The target is [Ribosomal protein bS18]-alanine N-acetyltransferase.

Target sequence: MVQPHDAWTYQALVELLKQDSIRMLVVYEENNKKGGADNNKVIGYCLYQVIFEQAEILRIGTHPDYQRQSIASQLFATLNNELINNKVESLLLEVRADNAPALALYEQQAFAVIHTRKNYYQLPHQPSVDALILQRVYD

Starting minibinder: EEKASEKEPVFTFKGKGGSGIYKARPVSLKDDKDNPKIRKKTKKEVKAIVKAMNSDDIFLFNSDKFRRR

Computed backbone of the complex, before any changes:
């Protein structure tokens, strides 16, 4: 029985985060009540994997009510610093070609398309959609 | 030119929550094994993250196919 999306479970996320190669950044809406981190709402996140000099974004999302593009840019600012400090040379991700907001964000973040999987997403009664593989290179 | 990147970013948005401060932080499970109080705090944090990952309100910037592999 599938609800509107494939659900993540607590156990699944814990198992991923136990792997040394798996990392996650989270953006919280912080209440101004000092030490309110325990009560803070999650408004963005980036789950990623680092293996040697390469990283891959596994999942990145933001809450739309908080100027979504600005929060995503801050996630990337933090992520880029983390990857550079760990001597990562490139960052990869996969995105649907019809995800215009994401493509705009990734262009702003210096990603370039390095591969296209033609007609990768196929749904009944809908046109196929390409998957784009994007890469950002760190100098 | 953007401001210099920071390892501990703190930024302010004028969103629906008003003048809240938004922080990007790494999530770690390594520090909770020896302290039950920290372990309970980490469980609450991971559950909040899972709730956000399952929320229909979150916009995804990349493909969902990771779950299908």
């Amino acid at each position: 029985m599938v609800q509107p999306h494939d659900a993540w479970t607590y156990q699944a996320l814990v198992e991923l985060l136990k792997q040394d190669s798996i990392r996650m950044l989270v953006v919280y809406e912080e209440n101004n009540k000092k030490g309110g981190a325990d009560n803070n709402k999650v408004i963005g996140y980036c789950l990623y994997q680092v293996i040697f000099e390469q990283a891959e974004i596994l999942r990145i999302g933001t809450h739309p009510d908080y100027q979504r593009q600005s929060i995503a840019s801050q996630l990337f600012a933090t992520l880029n610093n983390e990857l550079i400090n760990n001597k990562v040379e490139s960052l990869l991700l996969e995105v649907r070609a019809d995800n215009a907001p994401a493509l705009a964000l990734y262009e702003q973040q210096a990603f370039a398309v390095i591969h296209t999987r033609k007609n990768y997403y196929q749904l009944p009664h809908q046109p196929s959609v390409d998957a784009l593989i994007l890469q950002r290179v760190y100098d | 030119e953007e401001k210099a990147s920071e390892k501990e970013p703190v930024f302010t948005f004028k969103g629906k929550g008003g003048s809240g401060i938004y922080k990007a932080r790494p999530v770690s499970l390594k520090d909770d094994k020896d302290n039950p109080k920290i372990r309970k705090k980490t469980k609450k944090e991971v559950k909040a993250i899972v709730k956000a990952m399952n929320s229909d309100d979150i916009f995804l910037f990349n493909s969902d196919k990771f779950r299908r592999r």

All structures and effects reported here come from computational prediction, not measurement.

## Step 1: Asp57Glu, Arg69Val

Following Asp57Glu and Arg69Val, the binder is predicted to bind about as strongly as before. The longer Glu57 forms a salt bridge with target Lys41 and a hydrogen bond to target His63, to no evident benefit. Binder position 69 has no steady contact either way. The starting design remains the parent sequence.

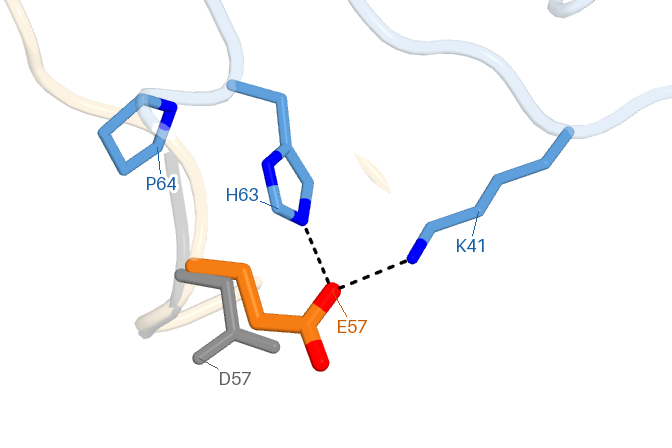
Asp57Glu, with the old side chain gray, the new one orange, and target Lys41, His63 and Pro64 blue. Dashes in these pictures mark polar contacts in a single prediction; the text goes by what most predictions agree on, which may be fewer bonds.

## Step 2: Leu29Asp, Asn54Ile

One would expect the Leu29Asp, Asn54Ile variant to bind far more weakly than the parent sequence. It cannot be placed reliably on the target. Aspartate puts a charge where leucine meets the nonpolar target Val14 and Leu17, and isoleucine cannot reproduce asparagine's hydrogen bond to the target Trp8 backbone. Either could be responsible.

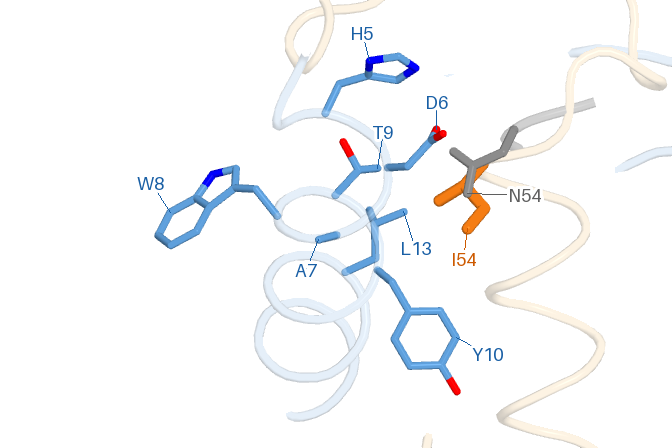
Asn54Ile near target Ala7, Trp8 and Thr9.

## Step 3: Ser5Ala, Arg68Lys

With Ser5Ala and Arg68Lys, the modelled interaction is essentially undisturbed. Binder Lys68 gains a salt bridge to target Glu94 but also approaches target Arg117, so attraction and repulsion may cancel. Binder Ala5 makes no lasting contact.

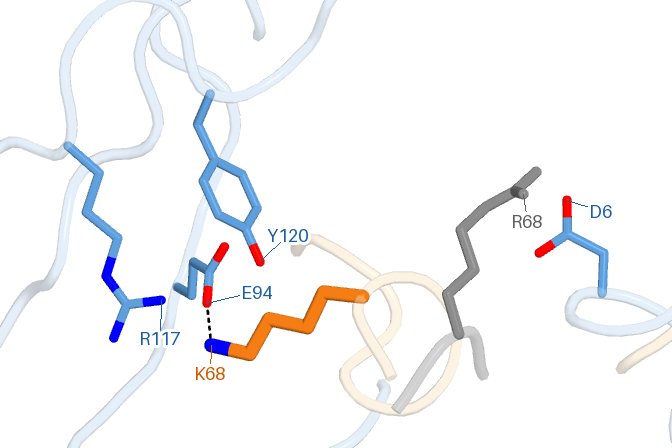
Arg68Lys near target Asp6, Glu94 and Arg117.

## Step 4: Pro26Phe, Phe61Leu

According to the prediction, Pro26Phe and Phe61Leu make the binder better at holding the target. In the binder's second strand, Phe26 keeps the contact with target Leu25 and adds Glu82, and removing proline may also steady the strand. Binder Leu61 touches less of the target than phenylalanine does, but retains the backbone hydrogen bonds to target Ile60 and Tyr106. Their separate contributions are unknown, and both enter the parent sequence.

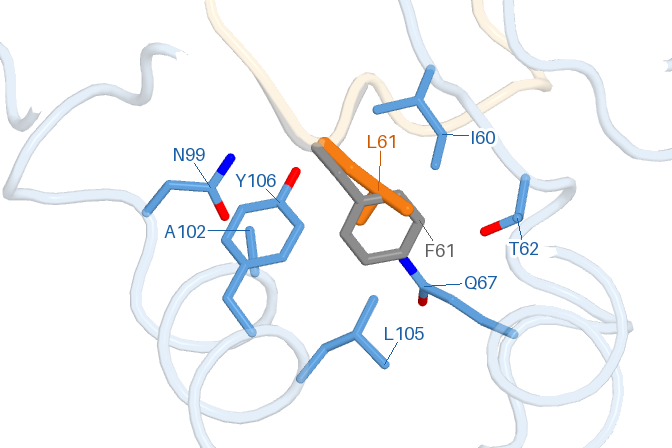
Phe61Leu among target Ile60, Thr62, Ala102 and Tyr106.

## Step 5: Phe26Thr, Ile49Trp, Asn54Tyr

Following Phe26Thr, Ile49Trp and Asn54Tyr, predicted binding is far weaker, and no dependable complex emerges. Threonine removes the ring lying against target Leu25 and Glu82. In the binder helix, tryptophan may crowd target Leu13, Met24 and Val26, while tyrosine replaces the asparagine bonded to target Trp8. The causes cannot be separated.

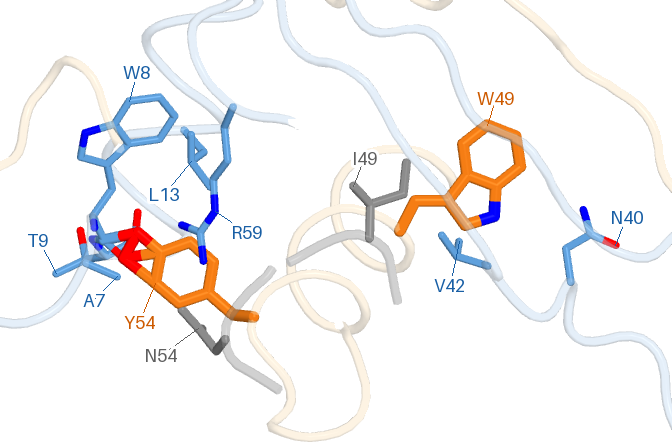
Ile49Trp and Asn54Tyr near target Trp8, Leu13 and Val42.

## Step 6: Ser5Gln, Gly20Lys

The Ser5Gln, Gly20Lys variant is expected to bind about as tightly as the parent sequence. Binder Gln5 finds no steady partner. Lys20, in a binder loop, pairs with target Glu29, but competition from water may leave that salt bridge worth little.

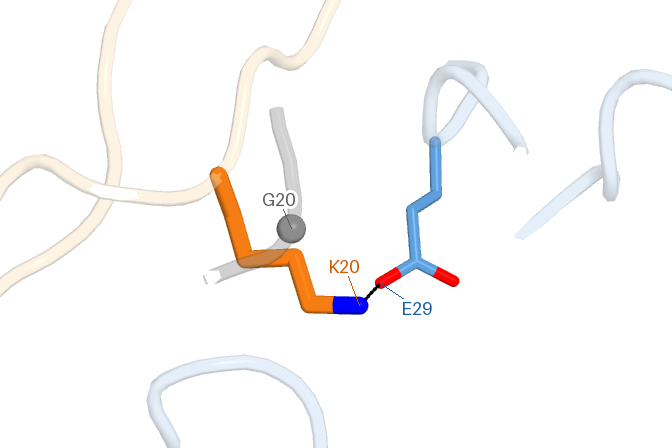
Gly20Lys beside target Glu29.

## Step 7: Lys23Ser, Ala52Leu, Met53Leu

Due to Lys23Ser, Ala52Leu and Met53Leu, the computed interaction is undermined. Binder Ser23 keeps its backbone pairing but loses the salt bridge to target Glu30. In the helix, Leu52 reaches target Tyr45 and His63, while Leu53 gives up target Leu13 and Met24. The binder shifts and its Ile58 loses some packing, suggesting that the two branched side chains together fit this surface poorly.

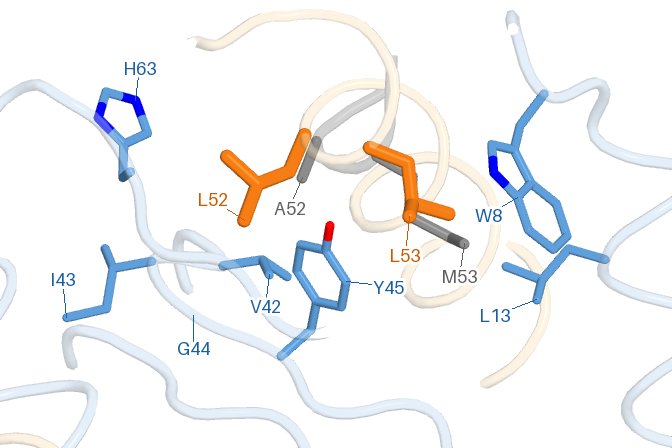
Ala52Leu and Met53Leu near target Trp8, Leu13, Val42 and Tyr45.

## Step 8: Lys16Glu, Ser63Ala

According to the prediction, Lys16Glu and Ser63Ala leave the binder's hold about the same. Binder Ala63 loses serine's side-chain hydrogen bonds but still pairs its backbone with target Glu94, so the hydroxyl appears dispensable. Binder Glu16 only grazes target Tyr66 and Gln67.

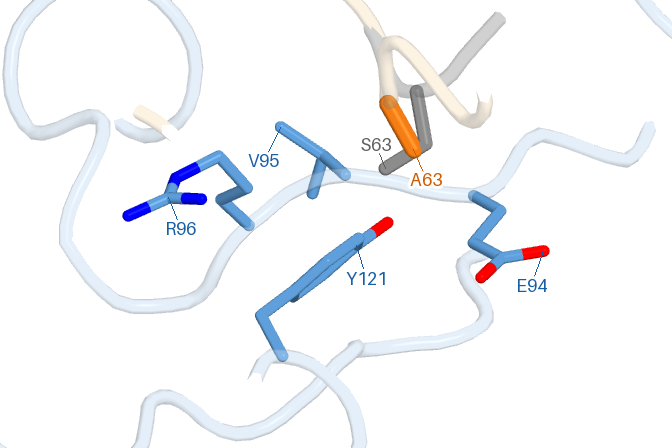
Ser63Ala beside target Glu94 and Tyr121.

## Step 9: Phe26Tyr, Val27Trp, Ile49Lys

Following Phe26Tyr, Val27Trp and Ile49Lys, predicted binding is about as strong as before. On the binder strand, Tyr26 hydrogen-bonds to target Glu82 and Trp27 reaches target Leu17. In the helix, Lys49 trades contact with target Leu13 and Val26 for a hydrogen bond to target Tyr28. Gains and losses may balance.

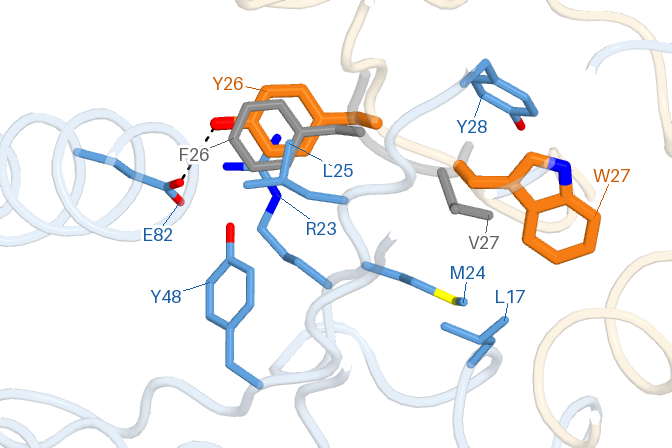
Phe26Tyr and Val27Trp near target Leu17, Met24, Leu25 and Glu82.

## Step 10: Ile49Ala, Ser63Arg

One would expect the Ile49Ala, Ser63Arg variant to bind about as tightly as the parent sequence. Binder Ala49 still meets target Met24 but no longer Leu13 or Val26. Binder Arg63 adds a salt bridge to target Glu94 and a hydrogen bond to target Tyr120. Either the mutations offset each other or neither matters much.

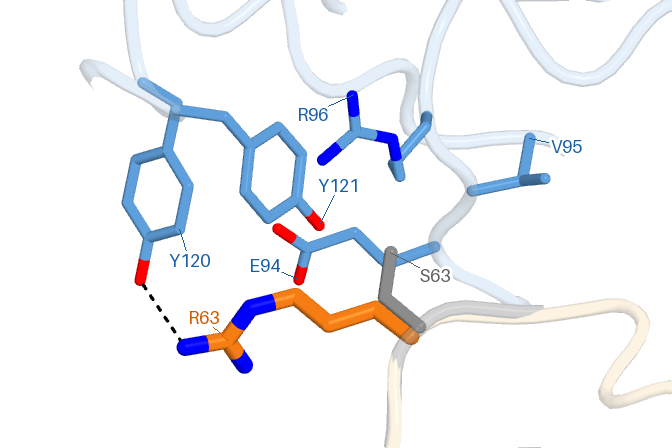
Ser63Arg beside target Glu94, Tyr120 and Tyr121.

## Step 11: Asp57Phe, Leu60Asp, Lys65Arg

With Asp57Phe, Leu60Asp and Lys65Arg, the interaction's modelled strength hardly changes. Binder Phe57 takes over contacts with target Ile43, Tyr45 and Gly61 from its own neighbour Ile58, apparently swapping one hydrophobic anchor for another. Binder Asp60 only skims target Arg59, and Arg65 preserves the salt bridges to target Glu56 and Glu94.

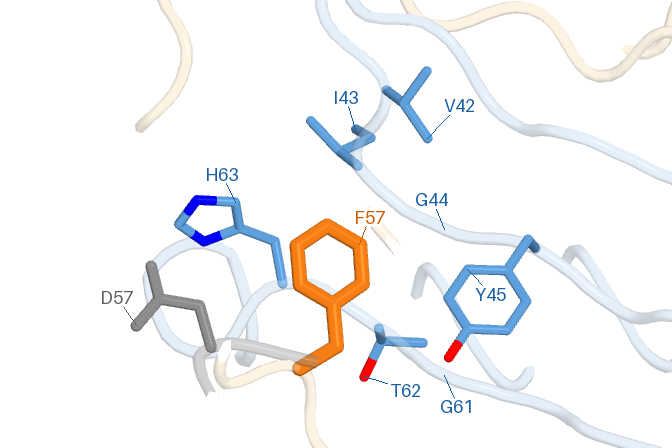
Asp57Phe near target Ile43, Tyr45 and His63, with the old binder overlaid on the new pose.

## Step 12: Arg25Pro, Asp57Leu, Asn62His

According to the prediction, Arg25Pro, Asp57Leu and Asn62His make the binder far worse at holding the target. No convincing bound arrangement remains. Proline lacks a backbone NH and may break strand pairing with target Val26. Histidine may also fail to replace asparagine's hydrogen bonds to the backbone of target Leu58 and Ile60. No mutation is tested alone.

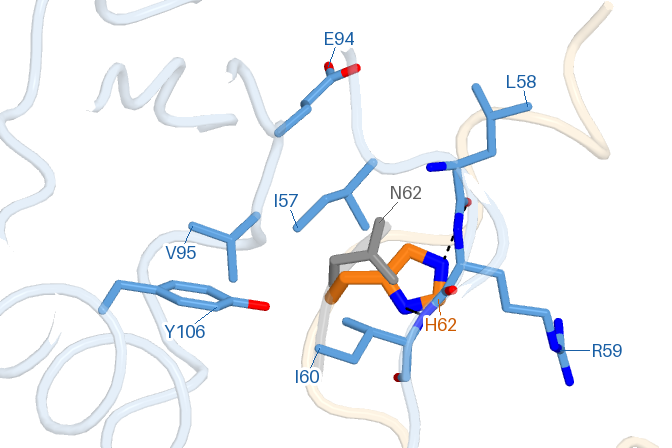
Asn62His beside target Leu58, Arg59 and Ile60.

## Step 13: Phe66Ile, Arg69Trp

Following Phe66Ile and Arg69Trp, the binder is predicted to bind much as before. Neither new side chain engages the target steadily, so phenylalanine's packing against target Trp8, Leu16 and Leu58 disappears. The contacts do not explain why this costs so little.

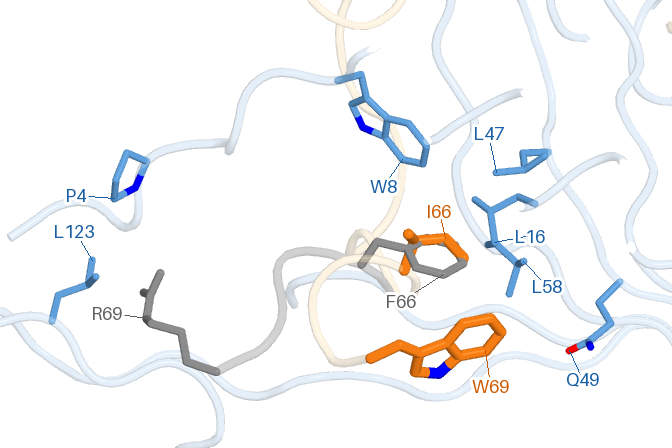
Phe66Ile and Arg69Trp with target Pro4, Trp8, Leu16 and Leu58.

## Step 14: Phe11Asn, Arg25Tyr, Phe59Tyr

One would expect the Phe11Asn, Arg25Tyr, Phe59Tyr variant to bind more tightly than the parent sequence. Asn11, in the binder's first strand, hydrogen-bonds to target Thr78. Binder Tyr25 retains the backbone pairing with target Val26 and the contact with target Tyr28. Binder Tyr59 stays against target Pro101 and adds a hydrogen bond to target Asn99. The new polar contacts plausibly help, though none is isolated. All three mutations are carried forward.

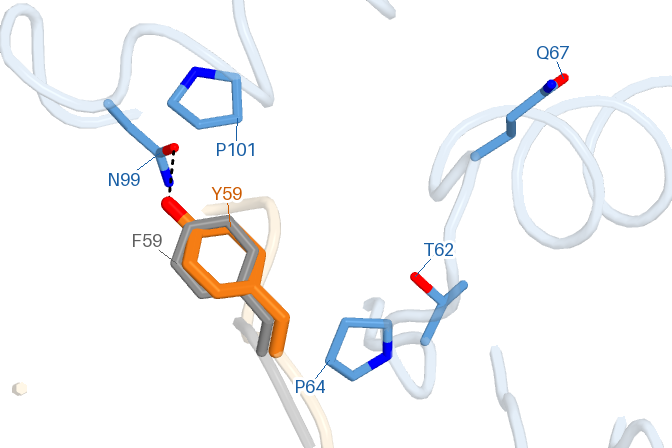
Phe59Tyr near target Thr62, Asn99 and Pro101.

## Step 15: Lys41Met, Ile49Ala

Due to Lys41Met and Ile49Ala, the predicted interaction is reinforced. Local contacts offer little explanation: binder Met41 merely brushes target Leu17, and Ala49 gives up close packing with target Met24 and Val26. Elsewhere, binder Phe26 gains target Tyr48 and Thr78, and binder Lys37 forms a salt bridge with target Glu82, perhaps reflecting a small resettling. Ile49Ala brings no gain in its step 10 combination, so credit stays with the pair. Both join the parent sequence.

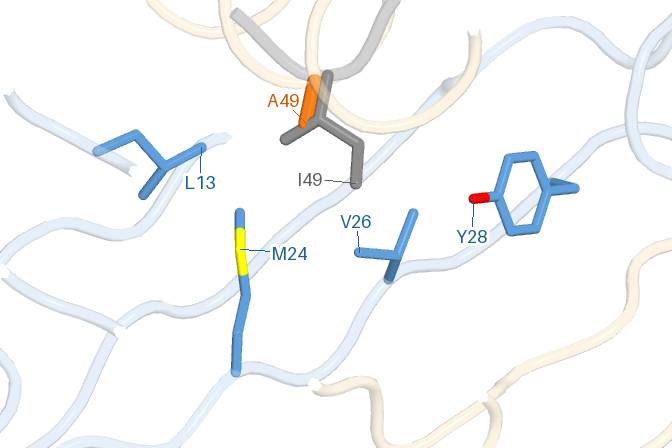
Ile49Ala near target Leu13, Met24 and Val26.

## Step 16: Tyr22Pro, Lys23Ala

According to the prediction, Tyr22Pro and Lys23Ala greatly weaken the binder's hold. Binder position 22 leaves target Glu29 and Ile43 for Leu17, and position 23 loses its backbone bond to target Tyr28 and its salt bridge to target Glu30. Binder Asn11 also parts from target Gln74 and Thr78. Proline probably disrupts the strand pairing, though the lost lysine may contribute.

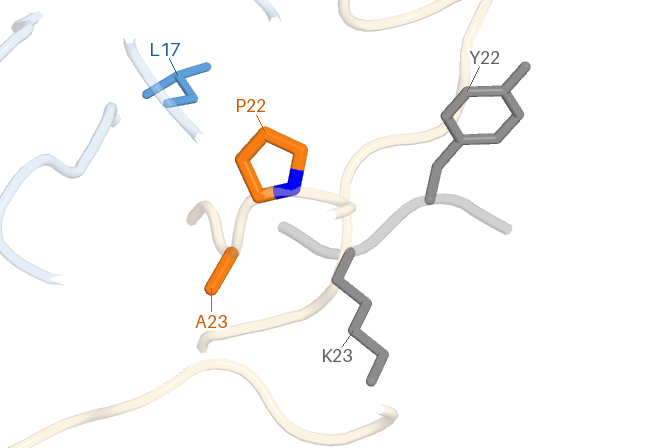
Tyr22Pro and Lys23Ala with target Leu17, the old binder overlaid on the new pose.

## Step 17: Tyr25Ile, Asp64Trp

Following Tyr25Ile and Asp64Trp, computed binding is far weaker. Binder Ile25 keeps the same partners as tyrosine. Binder Trp64 gains packing against target Leu47 and Leu58 but forfeits a hydrogen bond to target Trp8 and a salt bridge to target Arg59. Losing those polar contacts is the likelier cause, although the mutations are not tested separately.

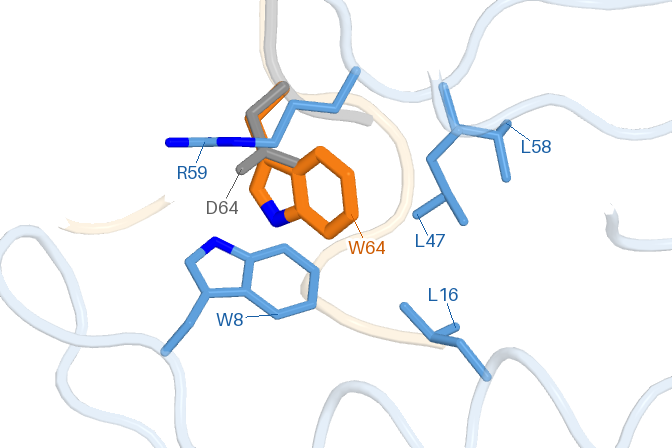
Asp64Trp among target Trp8, Leu47, Leu58 and Arg59.

## Step 18: Lys16Thr, Ser63Tyr, Lys65Ile

The Lys16Thr, Ser63Tyr, Lys65Ile variant is expected to bind about as tightly as the parent sequence. Binder position 16 moves from target Gln67 to Gln69, and binder Tyr63 maintains backbone pairing with target Glu94. Binder Ile65 loses the salt bridge to target Glu56 and the backbone bond to target Leu58, suggesting neither is essential.

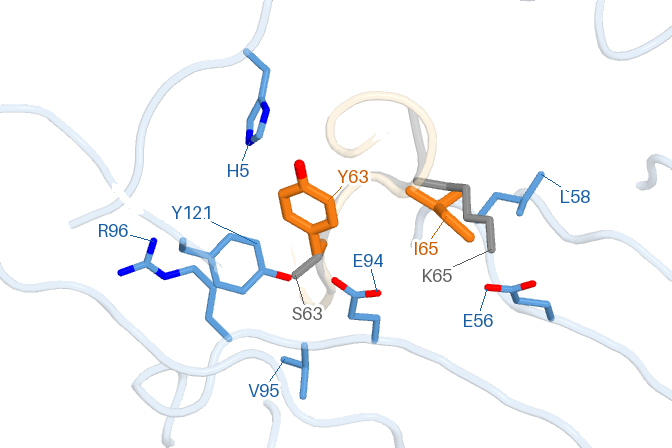
Ser63Tyr and Lys65Ile near target Glu56, Leu58, Glu94 and Tyr121.

## Step 19: Ala49Thr, Phe66Glu

With Ala49Thr and Phe66Glu, the modelled interaction is largely undisturbed. Binder Thr49 rests against target Leu13 and Met24, while Glu66 keeps only glancing contact with target Trp8 and Leu58. As in step 13, the ring at binder position 66 seems expendable. The parent sequence stands.

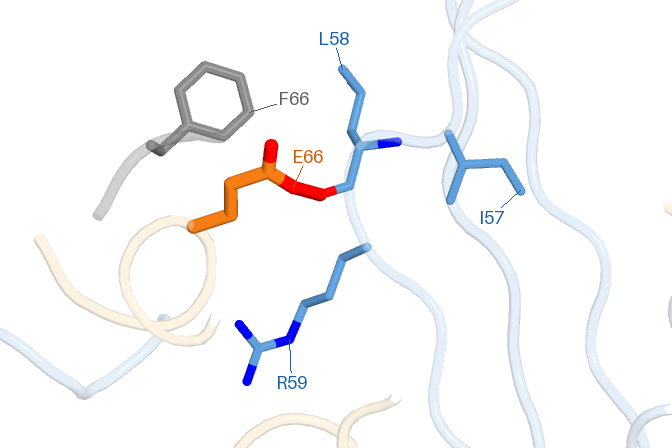
Phe66Glu near target Ile57, Leu58 and Arg59, with the old binder overlaid on the new pose.

## Overall best design

The step 15 design ranks highest, with a confidently modelled interface and far better predicted binding than the start. It carries Phe11Asn, Arg25Tyr, Pro26Phe, Lys41Met, Ile49Ala, Phe59Tyr and Phe61Leu.

Final sequence: EEKASEKEPVNTFKGKGGSGIYKAYFVSLKDDKDNPKIRKMTKKEVKAAVKAMNSDDIYLLNSDKFRRR

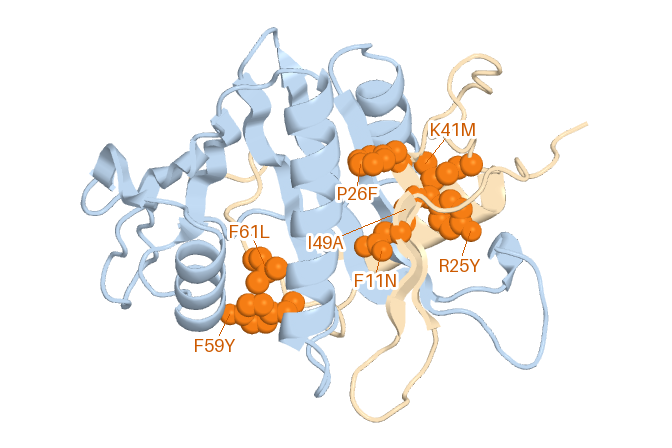
The final complex, with the target pale blue, the binder pale orange, and side chains that differ from the start as orange spheres.

## What this target wants from a binder

Because every step combines mutations, preferences at single positions are inferences. The predictions favor a proline-free binder strand at positions 21 to 27, paired with the target backbone from Met24 to Glu30. They favor Lys23 opposite target Glu30, an aromatic residue at 26 against target Leu25 and Glu82, and Asn11 on the first strand bonding to target Thr78.

In the binder helix, they favor nonpolar Val50 and Met53 against target Trp8 and Leu13, a small residue at 52, and Asn54 bonded to the target Trp8 backbone. Alanine suffices at 49. In the preceding loop, binder Leu29 suits the hydrophobic target Val14 and Leu17.

Along the binder's tail, they favor a hydrophobic anchor at 57 or 58 against target Tyr45, Tyr59 reaching target Asn99, Leu61 against target Ala102, Asn62 bonded to the target backbone, and acidic Asp64 facing target Arg59. Binder positions 5, 16, 63, 65, 66 and 69 tolerate varied side chains, and extra salt bridges do not reliably help.

The predictions favor avoiding proline in the pairing strand, an acid at binder position 29, very bulky residues on the helix's contact face, and replacement of binder Asn54, Asn62 or Asp64.